# Tuning a nanobody against a bacterial superoxide dismutase

The starting design is a 112-residue nanobody set against a protein from Alphaproteobacteria annotated as a superoxide dismutase, possibly just one domain of it. All structures here are models, and every effect on binding is predicted from them, not measured.

Target: MKVVAIAHRSDKHQAEDFAPHLEAESAYAMKLFADEKVRELYSRSDGNGAVLVLEADSVEDAEEMLNGLPLVKLGLLSIEVYGVKPYRGFVANVS

Starting nanobody: EVQLVESGGGLVQAGGSLRLSCVASGIAISELPLAWYRQPPGNERDWVATILDDLTFYADSVKGRFTVSRDNAKNTLYLQMNSLEPEDTATYYCWDFLNVIWGQGTLVTVSS

Structure prediction before any mutation:
Amino acid sequence: MKVVAIAHRSDKHQAEDFAPHLEAESAYAMKLFADEKVRELYSRSDGNGAVLVLEADSVEDAEEMLNGLPLVKLGLLSIEVYGVKPYRGFVANVS
Amino acid sequence: EVQLVESGGGLVQAGGSLRLSCVASGIAISELPLAWYRQPPGNERDWVATILDDLTFYADSVKGRFTVSRDNAKNTLYLQMNSLEPEDTATYYCWDFLNVIWGQGTLVTVSS
Repeated sequence: MKVVAIAHRSDKHQAEDFAPHLEAESAYAMKLFADEKVRELYSRSDGNGAVLVLEADSVEDAEEMLNGLPLVKLGLLSIEVYGVKPYRGFVANVS
Repeated sequence: EVQLVESGGGLVQAGGSLRLSCVASGIAISELPLAWYRQPPGNERDWVATILDDLTFYADSVKGRFTVSRDNAKNTLYLQMNSLEPEDTATYYCWDFLNVIWGQGTLVTVSS
């Protein structure tokens, strides 16, 4: 199933708290991308996090994959996760 | 009230070893992302090491010489420092990433 996730940057931490862990974060995210688990990954234009589009077996599986992100585990990012399906208006017009 | 209290600092000769302790109160340290930072005299605070579950991370300057660990039963974070160099002279602080809490610090002085 398709899952959309929104990552939020902690407002209680400073840039120097993030910096030591960014390489590990990128490696984890790149592995998920290479494994075709993450299909799209964007930095938010406001600088306050990321948006991810995933392919997963369930919302819970997607949450588990994203909760493995080093910055999420450190409390430097928080994640909102939404399972999605085709827009009903499009499905009604296609079937 | 949540507090972190460092101890174990002191004067040591270059090449020596020390083990720092950080005792937490008011919070269980199990599962917490914890770190050591240090502030050399007249300089800014620098990251030293992080422990997160089974994962450990080290600054390049200490990798192979320092080991971070914790004892959940004692609610204590440790920093084992081996092969100490004069450049390791600093006040060492423990840090809780989630609660955004520093300890008071413990001074380590490494003499040549």

Residues are numbered sequentially along each chain, not by an antibody scheme. The nanobody covers two stretches of the target, Lys12 to His21 and Lys73 to Leu74. In CDR3, Val100 lies against target Lys12 and His13, while Phe97 makes a backbone hydrogen bond to His13 and rests on Asp17, His21 and Leu74. In CDR2, Thr50 hydrogen-bonds to target His21, Phe57 leans on the same ring, Leu52 meets Lys73 and Leu74, and Asp53 forms a salt bridge with Lys73. Pro33 of CDR1 also touches Leu74. From the framework, Tyr37 hydrogen-bonds to target Asp17 and Trp47 sits against Pro20.

Each variant is built on the current lead, the best design so far, and compared with it. Swaps are always in the nanobody.

## CDR3 and the surface around target His13

The first swap is V100L, at the valine lying against target Lys12 and His13. Our calculations indicate that it favors complex formation, and it is carried forward. Leu100 touches the same two residues. Its extra carbon probably lets it cover more of the lysine's hydrocarbon stem and the histidine ring.

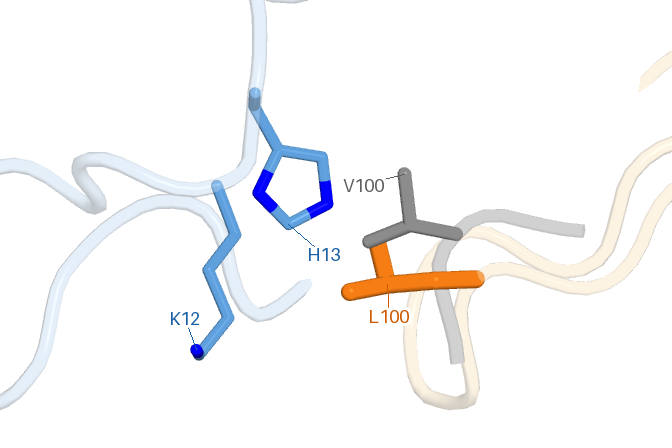
V100L beside target Lys12 and His13, with the old side chain in gray, the new one in orange and target residues in blue. In every panel, a dashed line is a polar contact in that particular model; the text goes by what most predictions agree on, which may be fewer bonds.

F97Y adds a hydroxyl to a ring that, in the current lead, contacts target Asp17, His21, Leu74 and Leu76. This variant is predicted to bind far less avidly, and is dropped. No reliable binding pose emerges. The enclosed site may offer the hydroxyl neither room nor a hydrogen-bond partner.

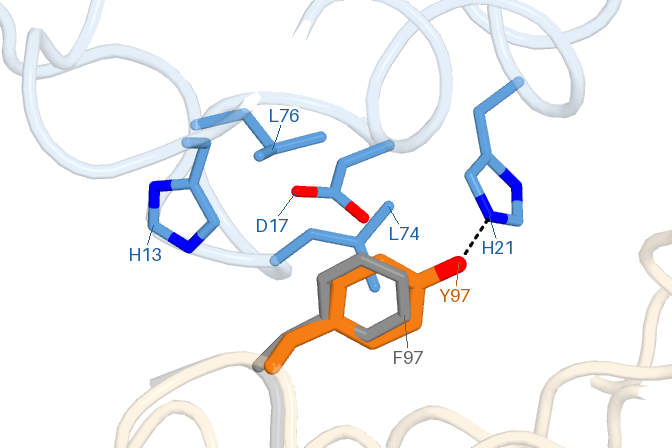
F97Y among target His13, Asp17, His21, Leu74 and Leu76.

## CDR2 and CDR3 around target His21 and Leu74

L52Y and F57V come together in CDR2. Leu52 lies across target Pro70, Lys73 and Leu74, and Phe57 against His21 and Ala24. The binder with both swaps is expected to bind more avidly, and becomes the current lead. Tyr52 keeps all three neighbors, Val57 makes no lasting contact, and binder Asp53 now nestles against Lys73. A broad ring plausibly suits this patch, though the two swaps cannot be credited separately.

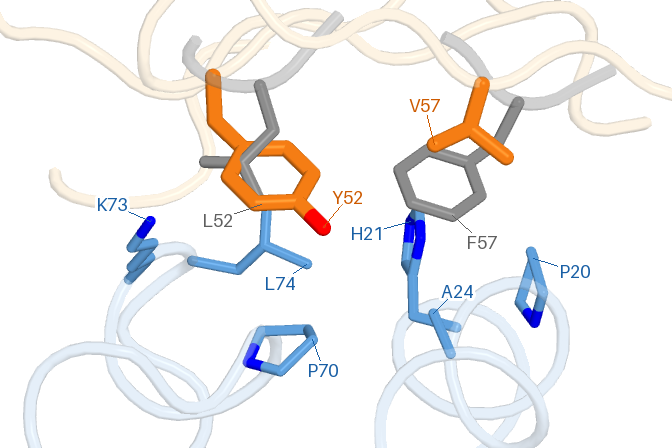
L52Y and F57V with target Pro20, His21, Ala24, Pro70, Lys73 and Leu74.

Y52I and F97P replace two aromatics: Tyr52 on the Pro70 patch, and Phe97, which now touches target Leu74 and Leu76 and keeps its backbone bond to His13. Judged against the current lead, the predicted hold is far looser, so neither is kept. The model finds no convincing complex. Proline lacks an amide hydrogen and restricts the backbone, which could upset the bond to His13, but Ile52 may share the blame.

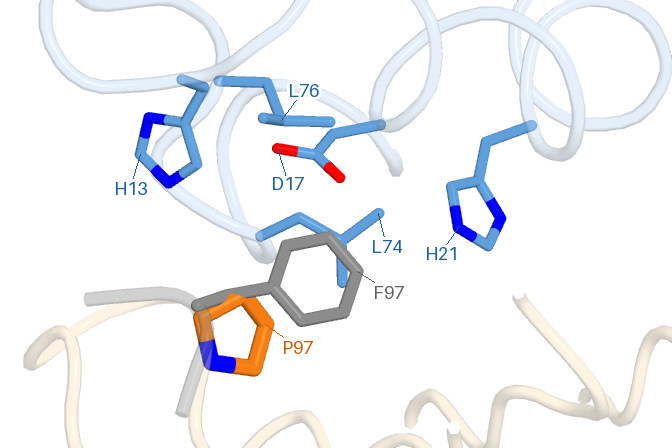
F97P with target His13, Asp17, His21, Leu74 and Leu76.

F97V shrinks the same phenylalanine, the one against target Leu74 and Leu76. The modelled grip is looser than before, and the lead stays as it is. Val97 keeps the His13 backbone bond and touches Leu74, but not Leu76. Binder Trp95 gains contact with His13 and Asp17, while Tyr37 loses its hydrogen bond to Asp17. In this setting, the gains apparently fall short of the losses.

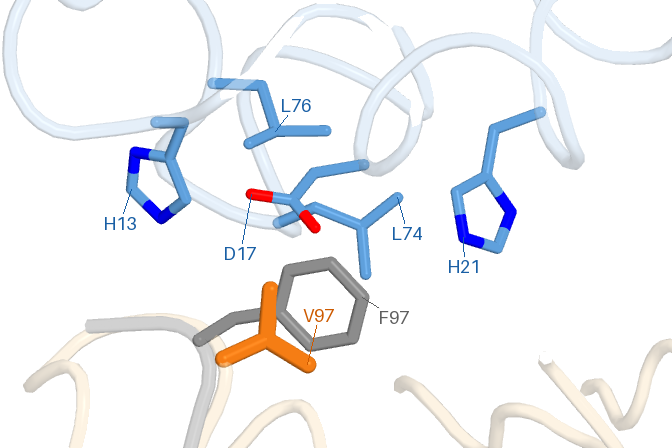
F97V with target His13, Asp17, His21, Leu74 and Leu76.

L100S puts a small polar residue where CDR3's leucine covers target Lys12 and His13. Our calculations indicate that this strongly disfavors complex formation, and leucine stays. The variant has no well-defined pose. Serine presumably offers too little nonpolar surface to cover the pair.

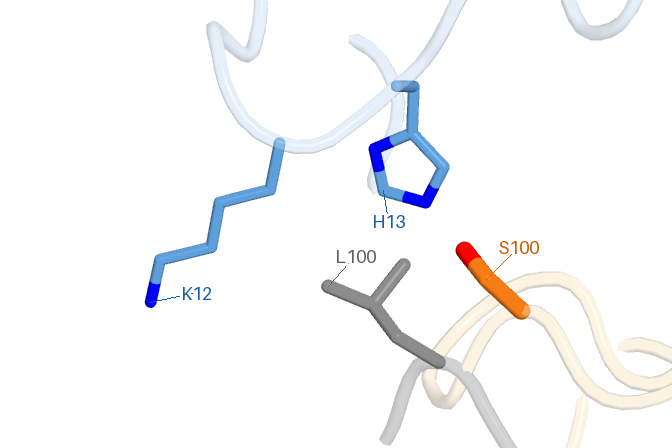
L100S next to target Lys12 and His13.

T50Y replaces the CDR2 threonine that both touches and hydrogen-bonds to target His21. The variant is predicted to bind much less avidly, and is set aside. It cannot be placed on the target with confidence. Tyrosine also has a hydroxyl, but holds it much farther from the backbone, and its ring probably crowds the histidine.

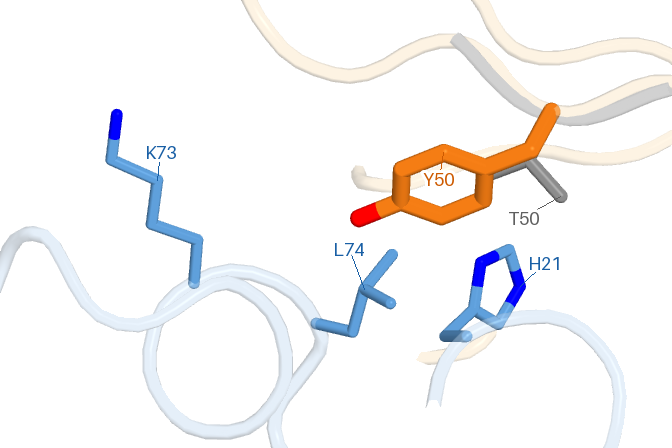
T50Y laid onto the earlier design's pose, with target His21, Lys73 and Leu74.

F97V returns, paired with L98K. Phe97 rests on target Leu74 and Leu76, while Leu98 only grazes Leu74 and Gly75. This binder is expected to bind more avidly than the current lead, and both swaps are carried forward. Val97 keeps just its backbone bond to His13, and Lys98 brushes His13, Leu74 and Gly75. Again binder Trp95 picks up His13 and Asp17, and Tyr37 loses its bond. Since F97V alone is predicted to be unfavorable, Lys98 makes the difference in this pairing. Its faint contacts do not explain why, although lysine may suit a mostly exposed position better than leucine.

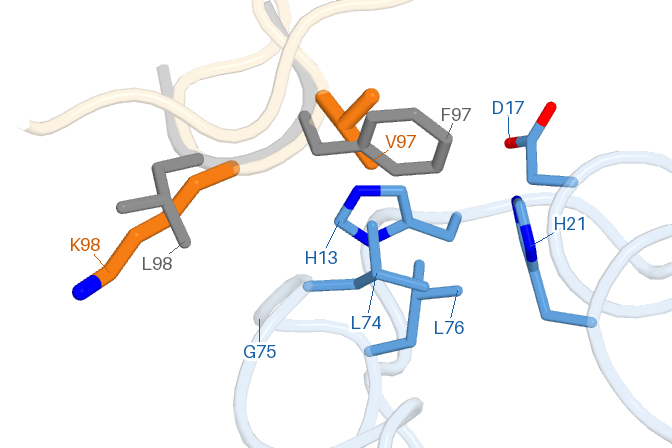
F97V and L98K with target His13, Asp17, His21, Leu74, Gly75 and Leu76.

## The flanks at target Lys73 and Lys12, and His21 between them

T50L and D53Y alter two polar CDR2 residues: Thr50, bonded to target His21, and Asp53, paired with Lys73. Judged against the current lead, the computed hold is much looser, and the pair is discarded. No dependable pose is found. Leucine's side chain cannot hydrogen-bond and tyrosine carries no negative charge, so either loss could be responsible.

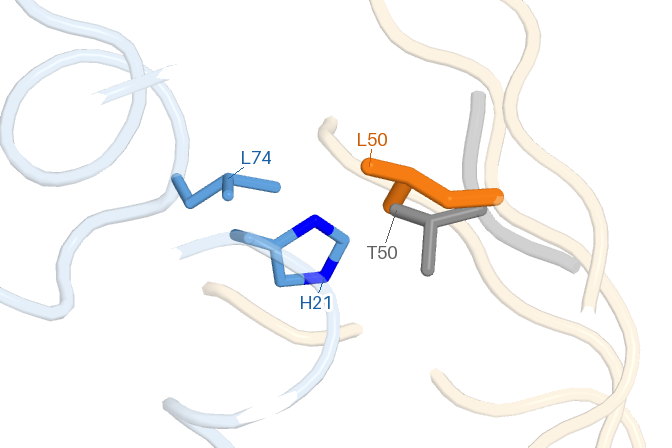
T50L laid onto the earlier design's pose, with target His21 and Leu74.

Y52I and L100K change opposite ends of the interface, where Tyr52 covers target Pro70, Lys73 and Leu74, and Leu100 covers Lys12 and His13. The predicted grip is far looser than before, so the lead is unchanged. The model settles on no clear arrangement. Lys100 would bring a positive charge up to target Lys12, a plausible penalty on top of any cost of losing the ring.

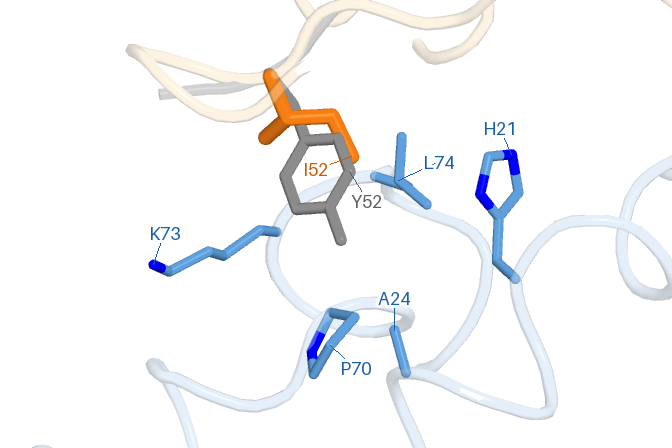
Y52I laid onto the earlier design's pose, with target His21, Ala24, Pro70, Lys73 and Leu74.

D53Q and L100D neutralize the partner of target Lys73 and put an acid in place of the leucine on Lys12 and His13. Our calculations indicate that the pair strongly disfavors complex formation, and it is not kept. There is no trustworthy pose to inspect. Asp100 might in principle pair with Lys12, but any such benefit seems unable to repay the lost nonpolar cover and salt bridge.

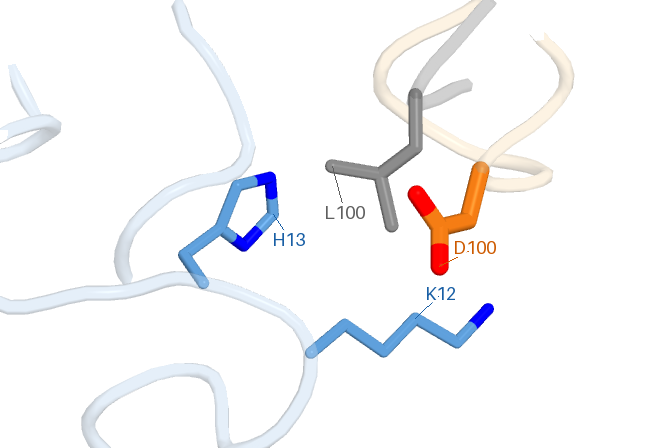
L100D beside target Lys12 and His13.

Y52I now comes alone, removing the ring from target Pro70, Lys73 and Leu74. The variant is predicted to bind less avidly, and tyrosine stays. Ile52 keeps Lys73 and Leu74 but misses Pro70. Binder Pro33 gains contact with Lys73, and Lys98 forms a backbone-to-backbone hydrogen bond with Leu74, apparently without making up for the lost coverage. This milder setback suggests that F97P and L100K each added to the damage when paired with Y52I.

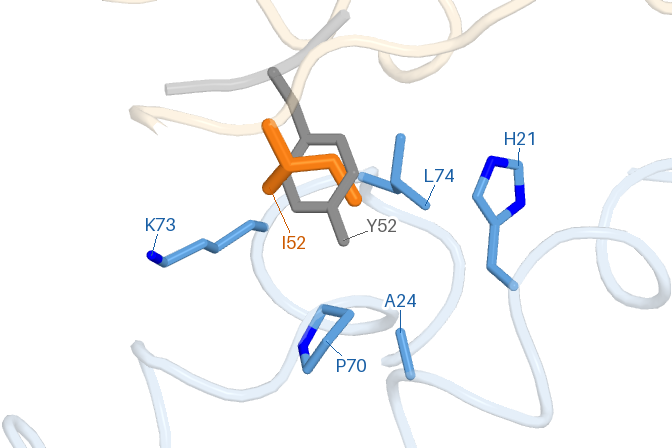
Y52I with target His21, Ala24, Pro70, Lys73 and Leu74.

D53F exchanges the aspartate that sits against target Lys73, and forms a salt bridge with it, for an aromatic ring. This binder is expected to bind far less avidly, so Asp53 is retained. The pose becomes uncertain. A ring can lie along a lysine, but here that seems a poor substitute for a matching charge.

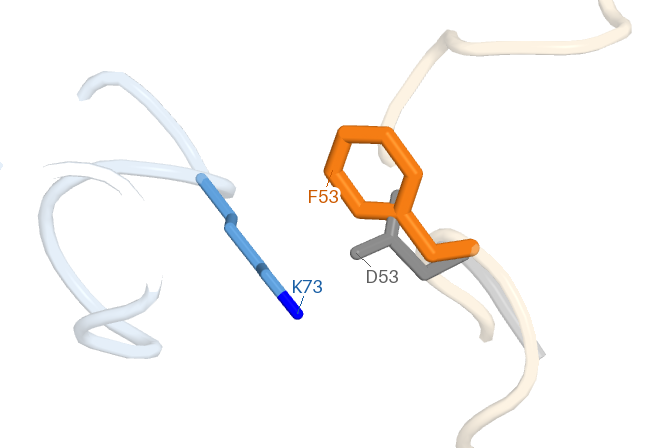
D53F beside target Lys73.

## The core along target His13, Asp17, His21 and Leu74

T50Q and W95N replace the threonine bonded to target His21 and the CDR3 tryptophan lying on His13 and Asp17. Judged against the current lead, the modelled hold is far looser, and both are dropped. No credible complex forms in the model. Both amides can hydrogen-bond, but glutamine may be too long for threonine's place, and asparagine too small for tryptophan's. Their effects cannot be separated.

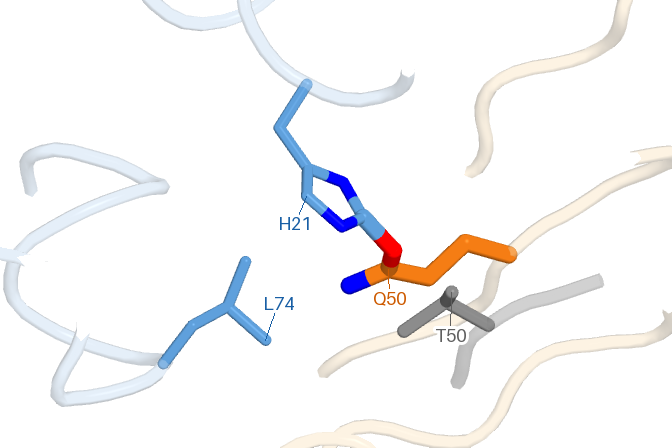
T50Q with target His21 and Leu74.

V97L enlarges the valine whose only steady contact is its backbone bond to target His13. The predicted grip is much looser than before, and valine stays. Leu97 keeps that bond, and binder Tyr37 even regains its hydrogen bond to Asp17, so the contacts do not account for the drop. Size alone is an unlikely cause, since the larger phenylalanine fits in earlier leads. Side-chain shape and its effect on the loop may matter more.

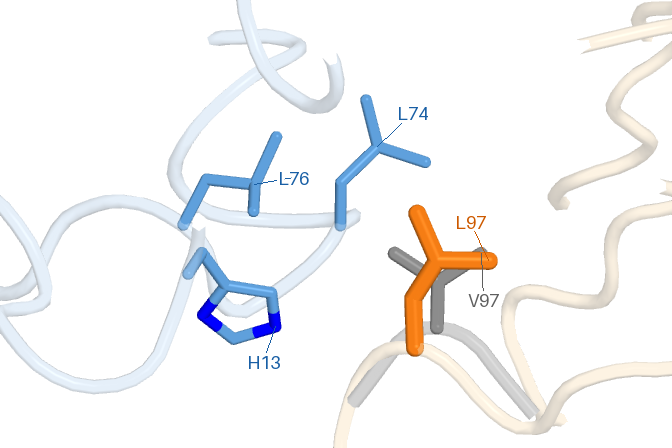
V97L with target His13, Leu74 and Leu76.

P33Y replaces the CDR1 proline touching target Leu74. Our calculations indicate that it strongly disfavors complex formation, so proline remains. Tyr33 reaches both Lys73 and Leu74, but binder Tyr52 loses its contact with Lys73. The two rings may compete for one surface, and CDR1 may also miss proline's rigidity.

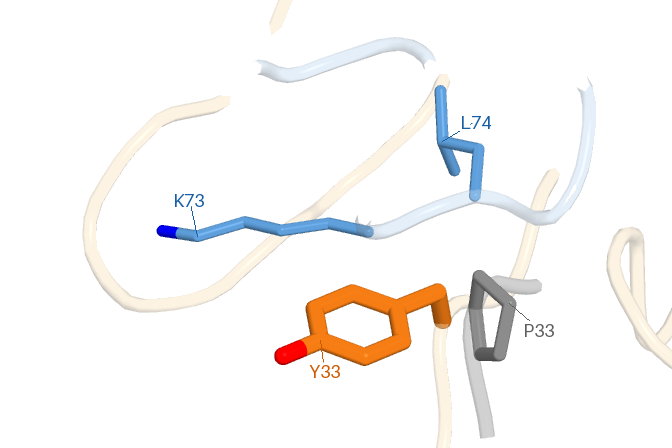
P33Y with target Lys73 and Leu74.

W95Y changes the aromatic residue lying on target His13 and Asp17. The variant is predicted to bind more avidly, and becomes the current lead. Tyr95 gives up His13 but stays against Asp17 and hydrogen-bonds to it, while binder Val97 gains contact with Leu76. The hydroxyl probably gives the carboxylate back a partner like the one it had in Tyr37, and the smaller ring may let CDR3 settle closer.

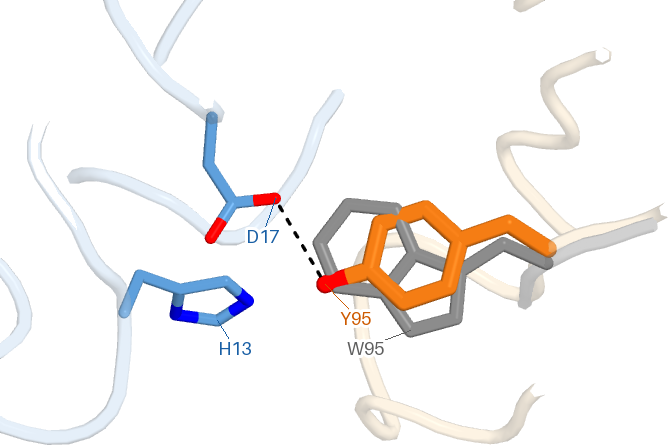
W95Y with target His13 and Asp17.

## What this target wants from a binder

The best design overall carries L52Y, F57V, W95Y, F97V, L98K and V100L. It is predicted to bind far better than the starting nanobody, although its modelled interface is only moderately certain.

Final nanobody: EVQLVESGGGLVQAGGSLRLSCVASGIAISELPLAWYRQPPGNERDWVATIYDDLTVYADSVKGRFTVSRDNAKNTLYLQMNSLEPEDTATYYCYDVKNLIWGQGTLVTVSS

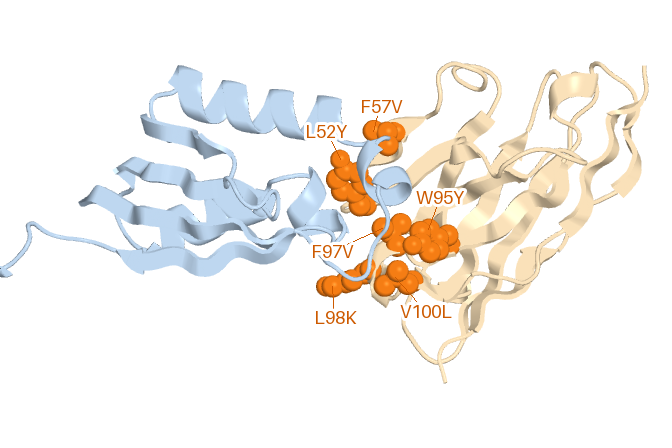
The whole final complex, with the target in pale blue, the nanobody in pale orange and side chains that differ from the start as orange spheres.

The predictions favor nonpolar cover at both ends of the site, including over the target's lysines: binder Leu100 on Lys12 and His13, and a broad ring, Tyr52, across Pro70, Lys73 and Leu74. Compact Pro33 fits alongside on Leu74. Trp47 lies on target Pro20 and His21, but is never varied.

They also favor well-matched polar partners: a short hydrogen-bonding side chain, Thr50, for target His21, an acid, Asp53, for Lys73, and an aromatic donor, Tyr95, for Asp17. Binder position 97 supplies a backbone bond to His13 and nonpolar contact with Leu76. Valine is favored there in company with Lys98, a reminder that neighboring swaps need judging together.

The modelled results argue against larger residues at binder position 50, loss of the charge at 53, small polar or charged residues at 100, isoleucine at 52 and tyrosine at 33. At 97, they argue against tyrosine, leucine and probably proline. Several of these appear only in paired swaps, so their individual costs remain uncertain.